# Redesigning a nanobody against an anti-sigma regulatory factor

The surface this nanobody covers is a mixed patch of helix and strand, with loop residues contributing as well. Its middle is largely greasy, built from leucines and valines. Elsewhere the character is charged: two arginines come from loops, and two neighboring glutamates sit on a helix. A binder here has to satisfy both kinds of chemistry.

The target is an anti-sigma regulatory factor (Ser/Thr protein kinase) from the bacterium *Halopolyspora algeriensis*. The structures and binding effects below are all calculated; no experiment has tested them.

Target sequence: MEEGASSSRRRSMSLSVCDPVEELSLVRTVSRTWLRGYSDSTVLDALLVLDNLFTDAIRSGRTPRHVWLGFNSEGRLELEIIATQPSRQIASLGPLLISGGLGRLMLEDLTHSWGVESDEHQQRMWAVLEMTSWSLGQ

Starting nanobody sequence: QVQLVESGGGLVQAGGSLRLSCAASRSGFIIFIMGWYRQAPGKQRELVADILSDGDTGYADSVKGRFTIARDNAKNTAYLQMNSLKPEDTAVYYCNAIVFRRRFKELWGQGTQVTVSS

A model of the two together, with the target as the first chain:
């Protein structure tokens, strides 16, 4: 029935997060395992990007609620974090990545592209990375 | 409250086979990873095999080609078929799962002894 039409989807994974600080290590573990067909160095880069986006949201007073990983039509990995905006907190309102700190330099070094989009309720942070597959012959 | 229920261990001669199973005790969870770790006396616990919800599998180098992991998503159960067993496979085997219902949790089974005699 769906063999030819809807079963040909690019690989992706959606993760919901309730308590970001306590759950980050398990989010990393699931993500690392999901990426195990790729070289160790590019998996490490993807996890560093994930950590950076995730911790930037927390440090800027936001609450990560969703993490998405998927491969786009060009074969690149897309990472996406959706975080809820702080209510009436006094903490920093802007993502720290925009201020040009070490996290931004790391993203610029490790990613093909990245960005931040926000509205009143949520912030979406995303990154696109080149991934290198394992070679059995190496 | 979810628990992992393990079965299938025992004593077997070298070259023999065993099948381990691990079932989540309840439904209503998203089970992202299920698999087994093992721990021999005096050694650290090590990953043996795991399987993702989409069917992707991974194996330790020491068991590739001899062990096969599979999961039945309808039963929330994973199976580890262990063939061509060697004395060095002797260990306590622990089922492990990473699950989500309201938050991520890591679950461990009580452990199942596997003993391979020469």
């Amino acid at each position: 029935m769906e063999e030819g039409a809807s079963s040909s989807r690019r690989r992706s994974m959606s993760l919901s997060v309730c308590d970001p600080v306590e759950e980050l290590s398990l989010v990393r573990t699931v993500s690392r395992t999901w990426l195990r067909g790729y070289s160790d160095s590019t998996v490490l880069d993807a996890l560093l990007v994930l950590d950076n986006l995730f911790t930037d949201a927390i440090r800027s007073g936001r609450t990560p609620r969703h993490v998405w990983l998927g491969f786009n039509s060009e074969g690149r990995l897309e990472l996406e974090i959706i975080a809820t905006q702080p209510s009436r907190q006094i903490a920093s309102l802007g993502p720290l990545l925009i201020s040009g700190g070490l996290g931004r330099l790391m993203l610029e070094d490790l990613t093909h592209s990245w960005g931040v989009e926000s509205d009143e309720h949520q912030q979406r942070m995303w990154a696109v990375l080149e991934m290198t597959s394992w070679s059995l012959g190496q | 409250q979810v628990q992992l229920v393990e079965s299938g261990g025992g004593l077997v001669q070298a070259g023999g086979s065993l099948r381990l199973s691990c079932a989540a005790s309840r439904s209503g969870f998203i089970i992202f990873i299920m698999g087994w770790y093992r721990q021999a006396p005096g050694k650290q616990r090590e990953l043996v095999a795991d399987i993702l919800s989409d069917g992707d599998t991974g194996y330790a180098d020491s068991v590739k080609g001899r062990f096969t992991i599979a999961r039945d998503n309808a039963k929330n159960t994973a199976y580890l078929q262990m063939n061509s067993l060697k004395p060095e496979d002797t260990a306590v085997y622990y089922c492990n799962a990473i699950v989500f219902r309201r938050r991520f949790k890591e679950l461990w089974g009580q452990g199942t002894q596997v003993t391979v005699s020469s």

Residues are numbered sequentially along each chain, so the nanobody numbers are not those of a standard antibody scheme.

In the starting model, all three binding loops of the nanobody (CDR1, CDR2 and CDR3) take part. F32 and I33 in CDR1 meet greasy target residues, including V30. In CDR2, L52 lies against the target's T33 and W34, while D50, D54 and D56 form salt bridges with its arginines R11 and R36. In CDR3, I98, F100, F104 and E106 make packing contacts, and R103 pairs with the target's E22. Each step below makes one mutation in the best design so far.

## Step 1: F104->Y

F104 sits in CDR3. Its ring rests against the target's L15, E23, L26 and V27, and its backbone hydrogen-bonds to E23. The mutation keeps the ring and adds a hydroxyl.

Computed binding goes down, so F104 stays. The model offers no reliable placement for Y104, which leaves its new contacts unknown. One possible reason is that the added polar group is poorly suited to such greasy surroundings.

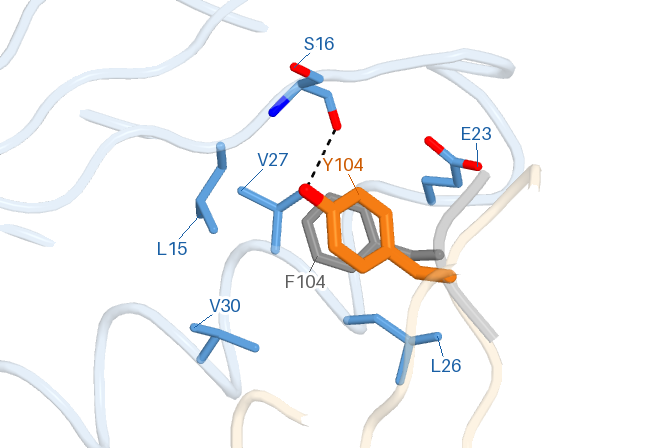
F104->Y in CDR3, with the old side chain in gray, the new one in orange and target residues L15, S16, E23, L26, V27 and V30 in blue. Each close-up shows one of several predicted models, with close polar atoms joined by dashes; the text follows the consensus of the predictions, so the two can differ.

## Step 2: D56->W

D56, in CDR2, forms a salt bridge with the target's R36 and also a backbone hydrogen bond to it. The mutation swaps a small acid for a large aromatic side chain.

It is predicted to destabilize the complex, and D56 is kept. No dependable position emerges for W56. The likely cost is the negative charge, which tryptophan cannot replace opposite an arginine.

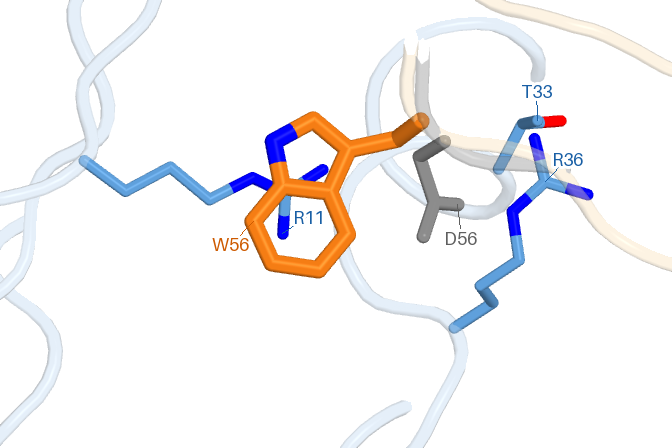
D56->W in CDR2, shown with target residues R11, T33 and R36.

## Step 3: G58->N

G58, also in CDR2, makes only slight contact with the target's R36. Asparagine gives this position a polar side chain where there was none.

The modelled interface deteriorates, and the glycine remains. N58 cannot be placed with confidence, so its contacts offer no explanation. The extra bulk, or the loss of glycine's flexibility, may be to blame.

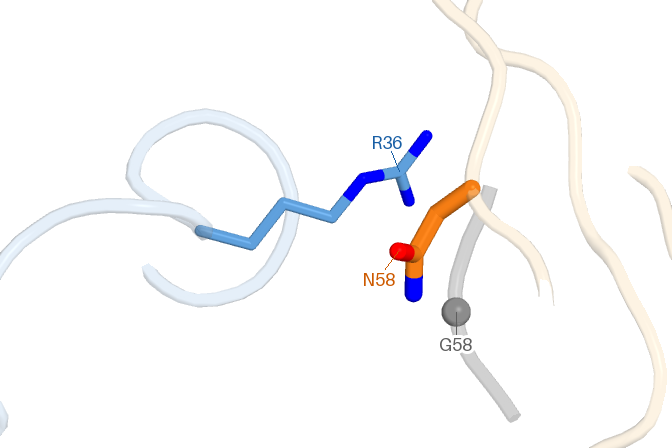
G58->N in CDR2, shown with target residue R36.

## Step 4: I98->V

I98 in CDR3 lies against L26, T29 and V30, all on a target helix. Valine is also greasy and branched, but one carbon smaller.

The mutation is predicted to be damaging, and I98 stays in the best design so far. The model does not settle on a trustworthy position for V98. A smaller side chain probably covers less of the greasy helix surface.

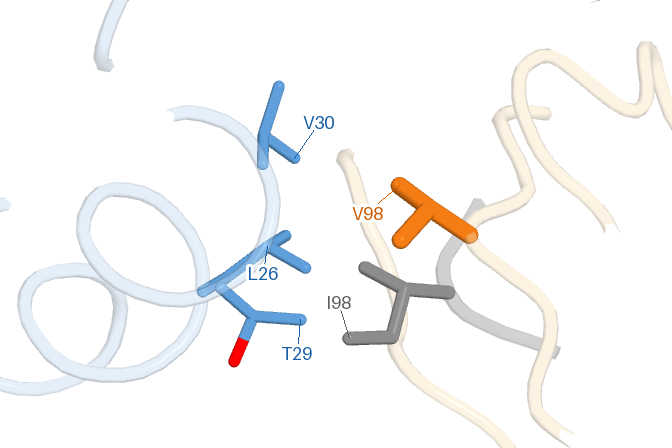
I98->V in CDR3, shown with target residues L26, T29 and V30.

## Step 5: F32->Y

F32 belongs to CDR1 and contacts L15 on a target strand and V30 on a helix. As in step 1, the mutation adds a hydroxyl to an aromatic ring.

This time computed binding goes up, and Y32 is carried forward. The new side chain keeps contact with both L15 and V30. The listed contacts are therefore unchanged and do not explain the gain, though tyrosine can evidently keep the greasy contacts while bringing a polar group.

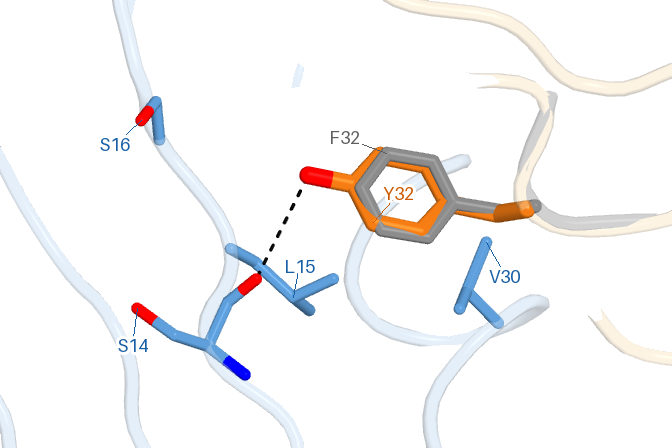
F32->Y in CDR1, shown with target residues S14, L15, S16 and V30.

## Step 6: T57->Y

T57 in CDR2 has a light contact with the target's R36. The mutation replaces a small polar side chain with a much larger aromatic one.

A predicted loss follows, so T57 is retained. Y57 also makes only light contact with R36. The extra size brings no new partner, and the contacts do not show where the loss comes from.

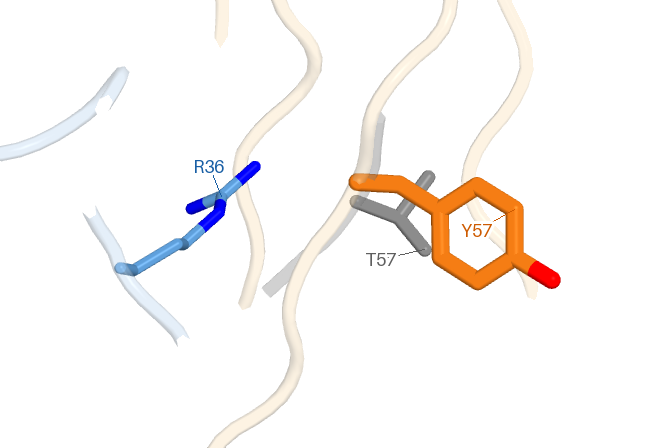
T57->Y in CDR2, shown with target residue R36.

## Step 7: R103->N

R103 is in CDR3. In the model of the best design so far, it lightly touches four target residues: C18, D19, E22 and E23. Asparagine is shorter and carries no charge.

The mutation is predicted to be tolerated, with computed binding about level. It offers no advance, and R103 stays. N103 retains slight contact with C18 and E23 only. Since the arginine's own contacts are weak in this model, there may be little to lose.

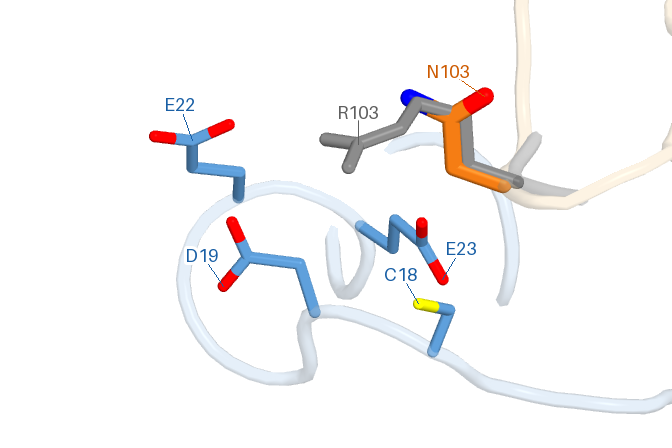
R103->N in CDR3, shown with target residues C18, D19, E22 and E23.

## Step 8: F104->W

Position 104 returns, now in the design with Y32. F104 still lies against the target's L15, E23, L26 and V27. Tryptophan is larger, and its ring system can also form a hydrogen bond.

Computed binding hardly moves, and F104 is kept. Yet W104 holds all the old packing contacts, adds V30, and its side chain hydrogen-bonds to the backbone of S16. Its own backbone also hydrogen-bonds to E23. More contacts do not amount to a better prediction here, perhaps because fitting the larger side chain has a cost.

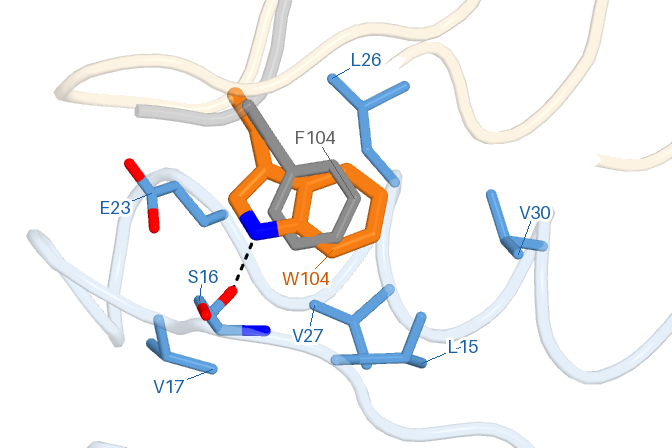
F104->W in CDR3, shown with target residues L15, S16, V17, E23, L26, V27 and V30.

## Step 9: D56->I

D56 again holds the target's R36 by a salt bridge and a backbone hydrogen bond. Here the replacement is greasy but not aromatic.

The modelled interface gets worse, so D56 stays. I56 lies against R11 instead, and both listed interactions with R36 are gone. As with tryptophan in step 2, the missing negative charge is a plausible cause.

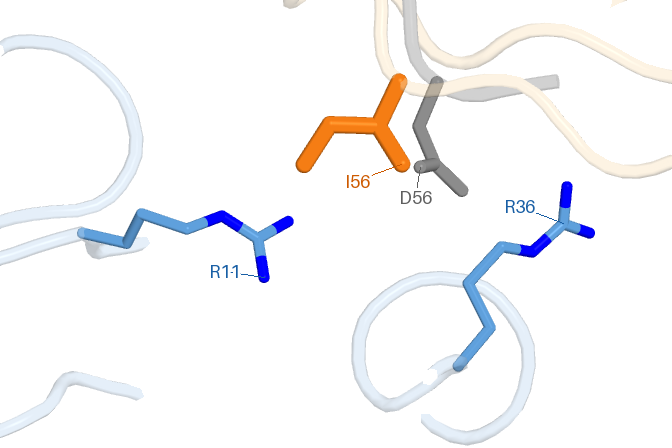
D56->I in CDR2, shown with target residues R11 and R36.

## Step 10: R102->G

R102 in CDR3 makes only a faint contact with the target's C18. The mutation removes the entire side chain, along with its positive charge.

It is predicted to be advantageous, and G102 joins Y32 in the best design so far. G102 has the same faint contact with C18, so direct contacts do not account for the gain. Greater freedom in the loop is one possibility.

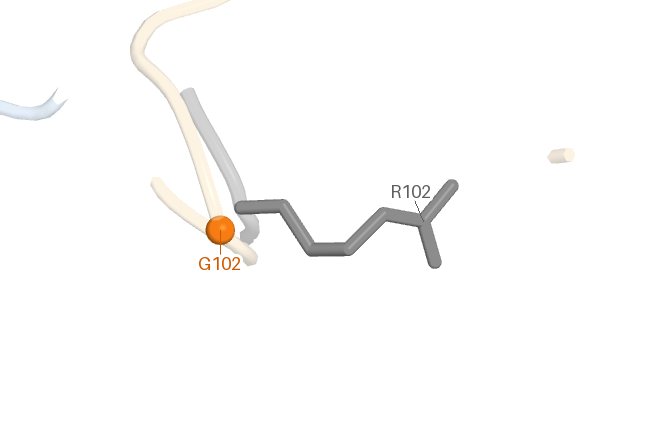
R102->G in CDR3, where no target residue is close enough to be drawn.

## Step 11: D54->L

D54 in CDR2 forms a salt bridge with R11, a loop residue of the target. Leucine is similar in size but greasy and uncharged.

The predicted loss is large, and D54 remains. L54 has no dependable modelled position. Losing the acid that pairs with R11 is the most likely reason.

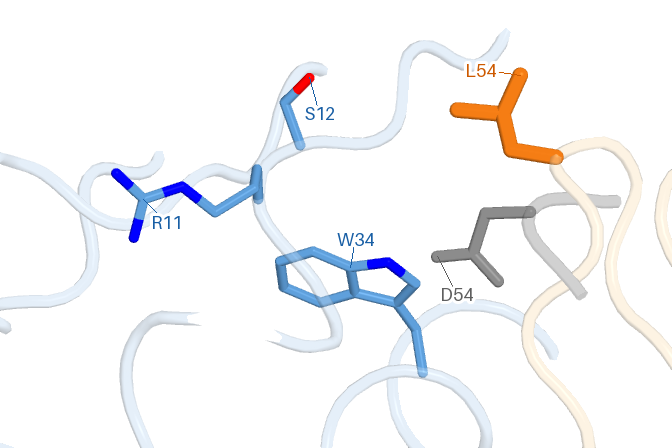
D54->L in CDR2, shown with target residues R11, S12 and W34.

## Step 12: G102->A

G102, introduced in step 10, barely meets the target's C18. Alanine adds a single methyl group.

Computed binding falls, and the glycine is kept. A102 has the same slight contact, while neighboring R103 gains a salt bridge with the target's D19. That new pairing does not rescue the prediction. Because both arginine and alanine fare worse than glycine here, the loop may benefit from glycine's flexibility.

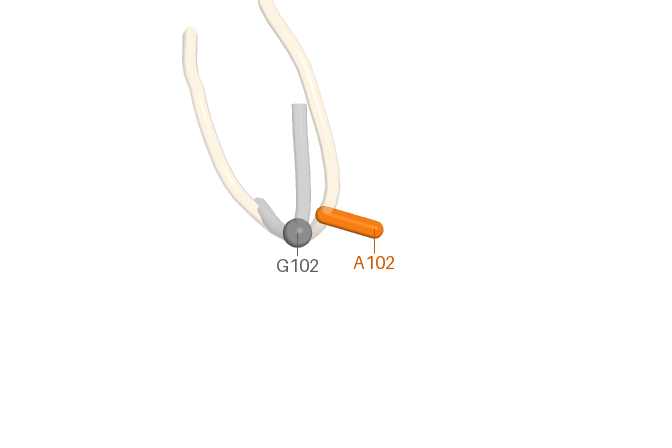
G102->A in CDR3, where no target residue is close enough to be drawn.

## Step 13: L52->W

L52 in CDR2 lies against T33 and W34 on a target helix. The mutation keeps the greasy character but adds considerable bulk.

It is predicted to destabilize the complex strongly, so L52 stays. No trustworthy position is found for W52. The side chain may simply be too large for the space that leucine fills.

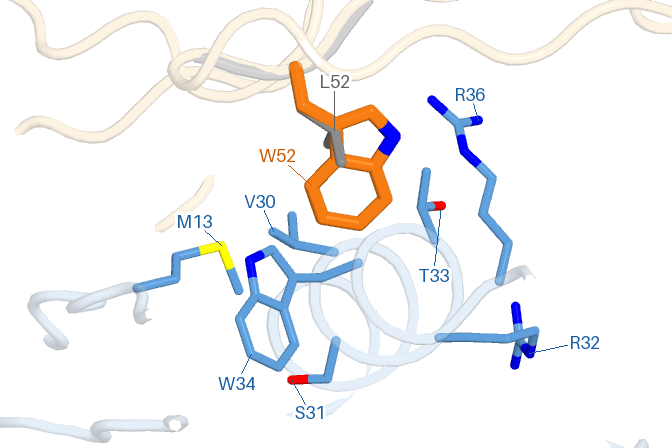
L52->W in CDR2, with the variant laid onto the earlier design's pose, shown with target residues including V30, T33, W34 and R36.

## Step 14: I33->Q

I33 in CDR1 contacts V30 and T33 on the target's helix. Glutamine replaces its greasy side chain with a polar one.

This brings a severe drop in computed binding, and I33 is retained. The model cannot place Q33 reliably. A polar amide is probably a poor substitute for a greasy side chain beside V30.

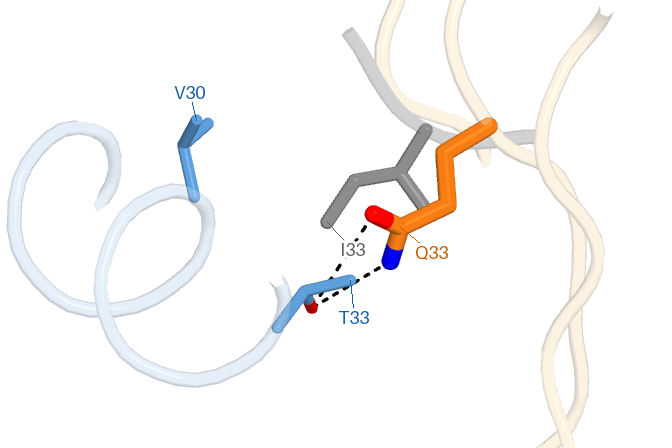
I33->Q in CDR1, shown with target residues V30 and T33.

## Step 15: F104->L

F104 still contacts L15, E23, L26 and V27 on the target and keeps its backbone hydrogen bond to E23. Leucine stays greasy but gives up the aromatic ring.

The modelled interface improves, and L104 is carried forward with Y32 and G102. L104 keeps the backbone hydrogen bond and its contacts with E23, L26 and V27, but not the one with L15. Meanwhile, R103 gains a salt bridge with E23. A compact greasy side chain may suit L26 and V27 well, and the new charge pairing may help.

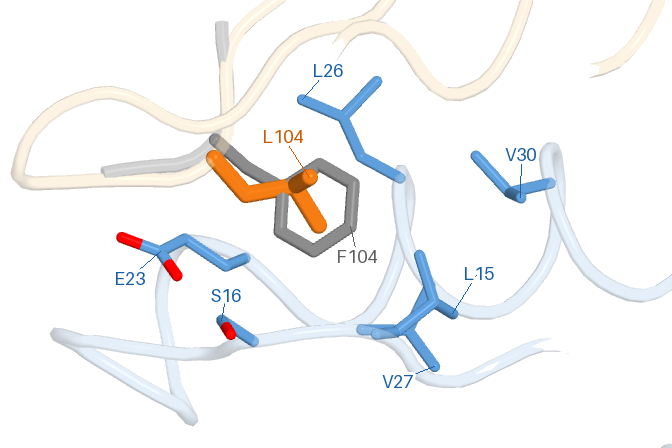
F104->L in CDR3, shown with target residues L15, S16, E23, L26, V27 and V30.

## Step 16: L52->N

L52 keeps its place against the target's T33 and W34. Asparagine is close to leucine in size but polar.

Computed binding goes down, and L52 is kept. N52 makes only slight contact with R11, W34 and R36. Elsewhere, D56 loses its salt bridge with R36 and its packing against R11, and F100 loses C18. R103 gains contact with C18, and L104 with L15, without making up the difference. The likely root is the loss of a greasy side chain beside W34.

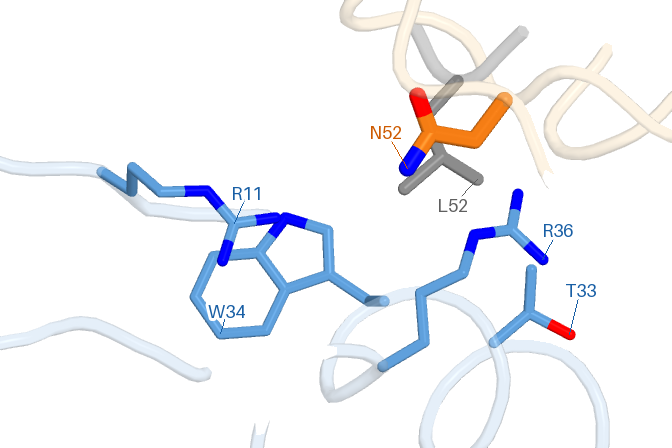
L52->N in CDR2, shown with target residues R11, T33, W34 and R36.

## Step 17: T57->P

T57 has its familiar light contact with the target's R36. Proline is compact but makes the backbone more rigid.

The prediction is essentially unchanged, so the mutation is tolerated but not adopted. P57 still touches R36 lightly, while nearby D56 loses its packing against R11. That loss appears to matter little by itself.

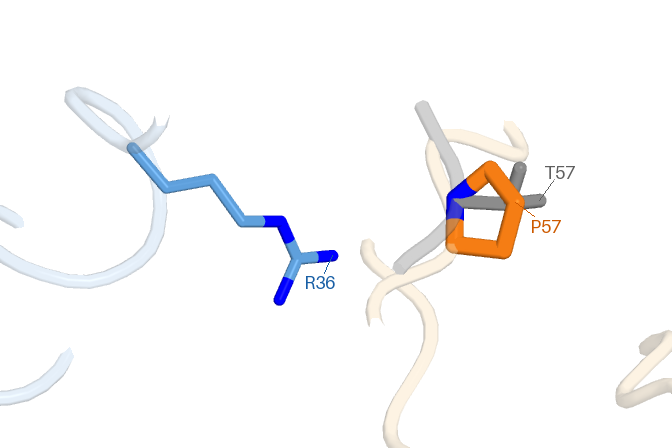
T57->P in CDR2, shown with target residue R36.

## Step 18: I33->F

I33 still contacts the target's V30 and T33. Phenylalanine remains greasy, but it is larger and aromatic.

The mutation is predicted to be damaging, and I33 stays. F33 keeps T33 but loses V30, while I98 gains contact with L26. Greasiness alone does not seem to be enough; the shape of isoleucine probably matters too.

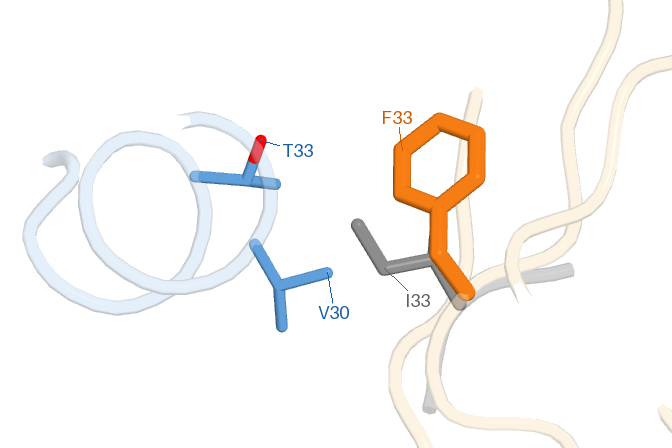
I33->F in CDR1, shown with target residues V30 and T33.

## The final design

The overall best is the design from step 15, which differs from the start by F32->Y, R102->G and F104->L. Its computed binding is far better than the starting design's, and its interface is modelled with confidence.

Final nanobody sequence: QVQLVESGGGLVQAGGSLRLSCAASRSGFIIYIMGWYRQAPGKQRELVADILSDGDTGYADSVKGRFTIARDNAKNTAYLQMNSLKPEDTAVYYCNAIVFRGRLKELWGQGTQVTVSS

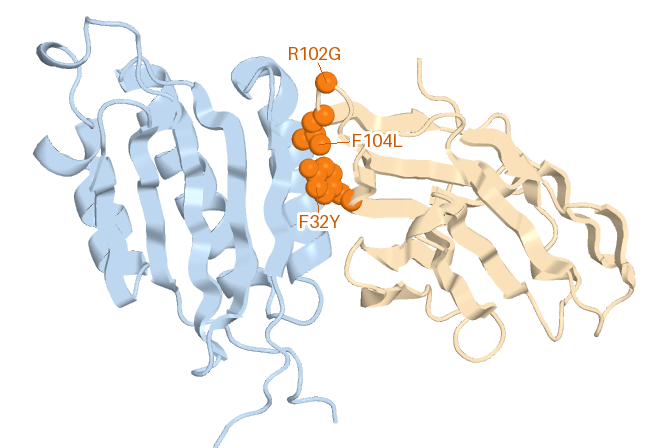
The whole final complex, with the target in pale blue, the binder in pale orange and the side chains that differ from the start as orange spheres.

## What this target wants from a binder

The predictions favor greasy side chains of the right size against the target's helix. At position 33, isoleucine is preferred to both glutamine and phenylalanine. At 52, leucine is preferred to tryptophan and asparagine, and at 98, isoleucine to valine. Position 104 favors leucine; tryptophan does no better than phenylalanine there, and tyrosine does worse. These comparisons at 104 were made in different versions of the design, so the ranking is approximate.

They also favor acids opposite the target's arginines. D54 pairs with R11, and in the final model D56 pairs with both R11 and R36. Every uncharged replacement tried at these two positions lowers computed binding. D50 also pairs with R36, but it was never varied.

Position 32 favors an aromatic ring with a hydroxyl. In the final model, the side chain of Y32 hydrogen-bonds to the backbone of S16 while its ring contacts L15 and V30. Positions 58 and 102 favor glycine, though their slight contacts do not explain why. Position 57 accepts proline but not tyrosine.

R103 is less certain. Asparagine is tolerated there before L104 arrives, but in the final model R103 pairs with E22 and E23, and its replacement was not tried again.

What the predictions advise against is removing the CDR2 acids, placing polar groups where I33 and L52 meet the helix, and adding bulk merely to collect contacts.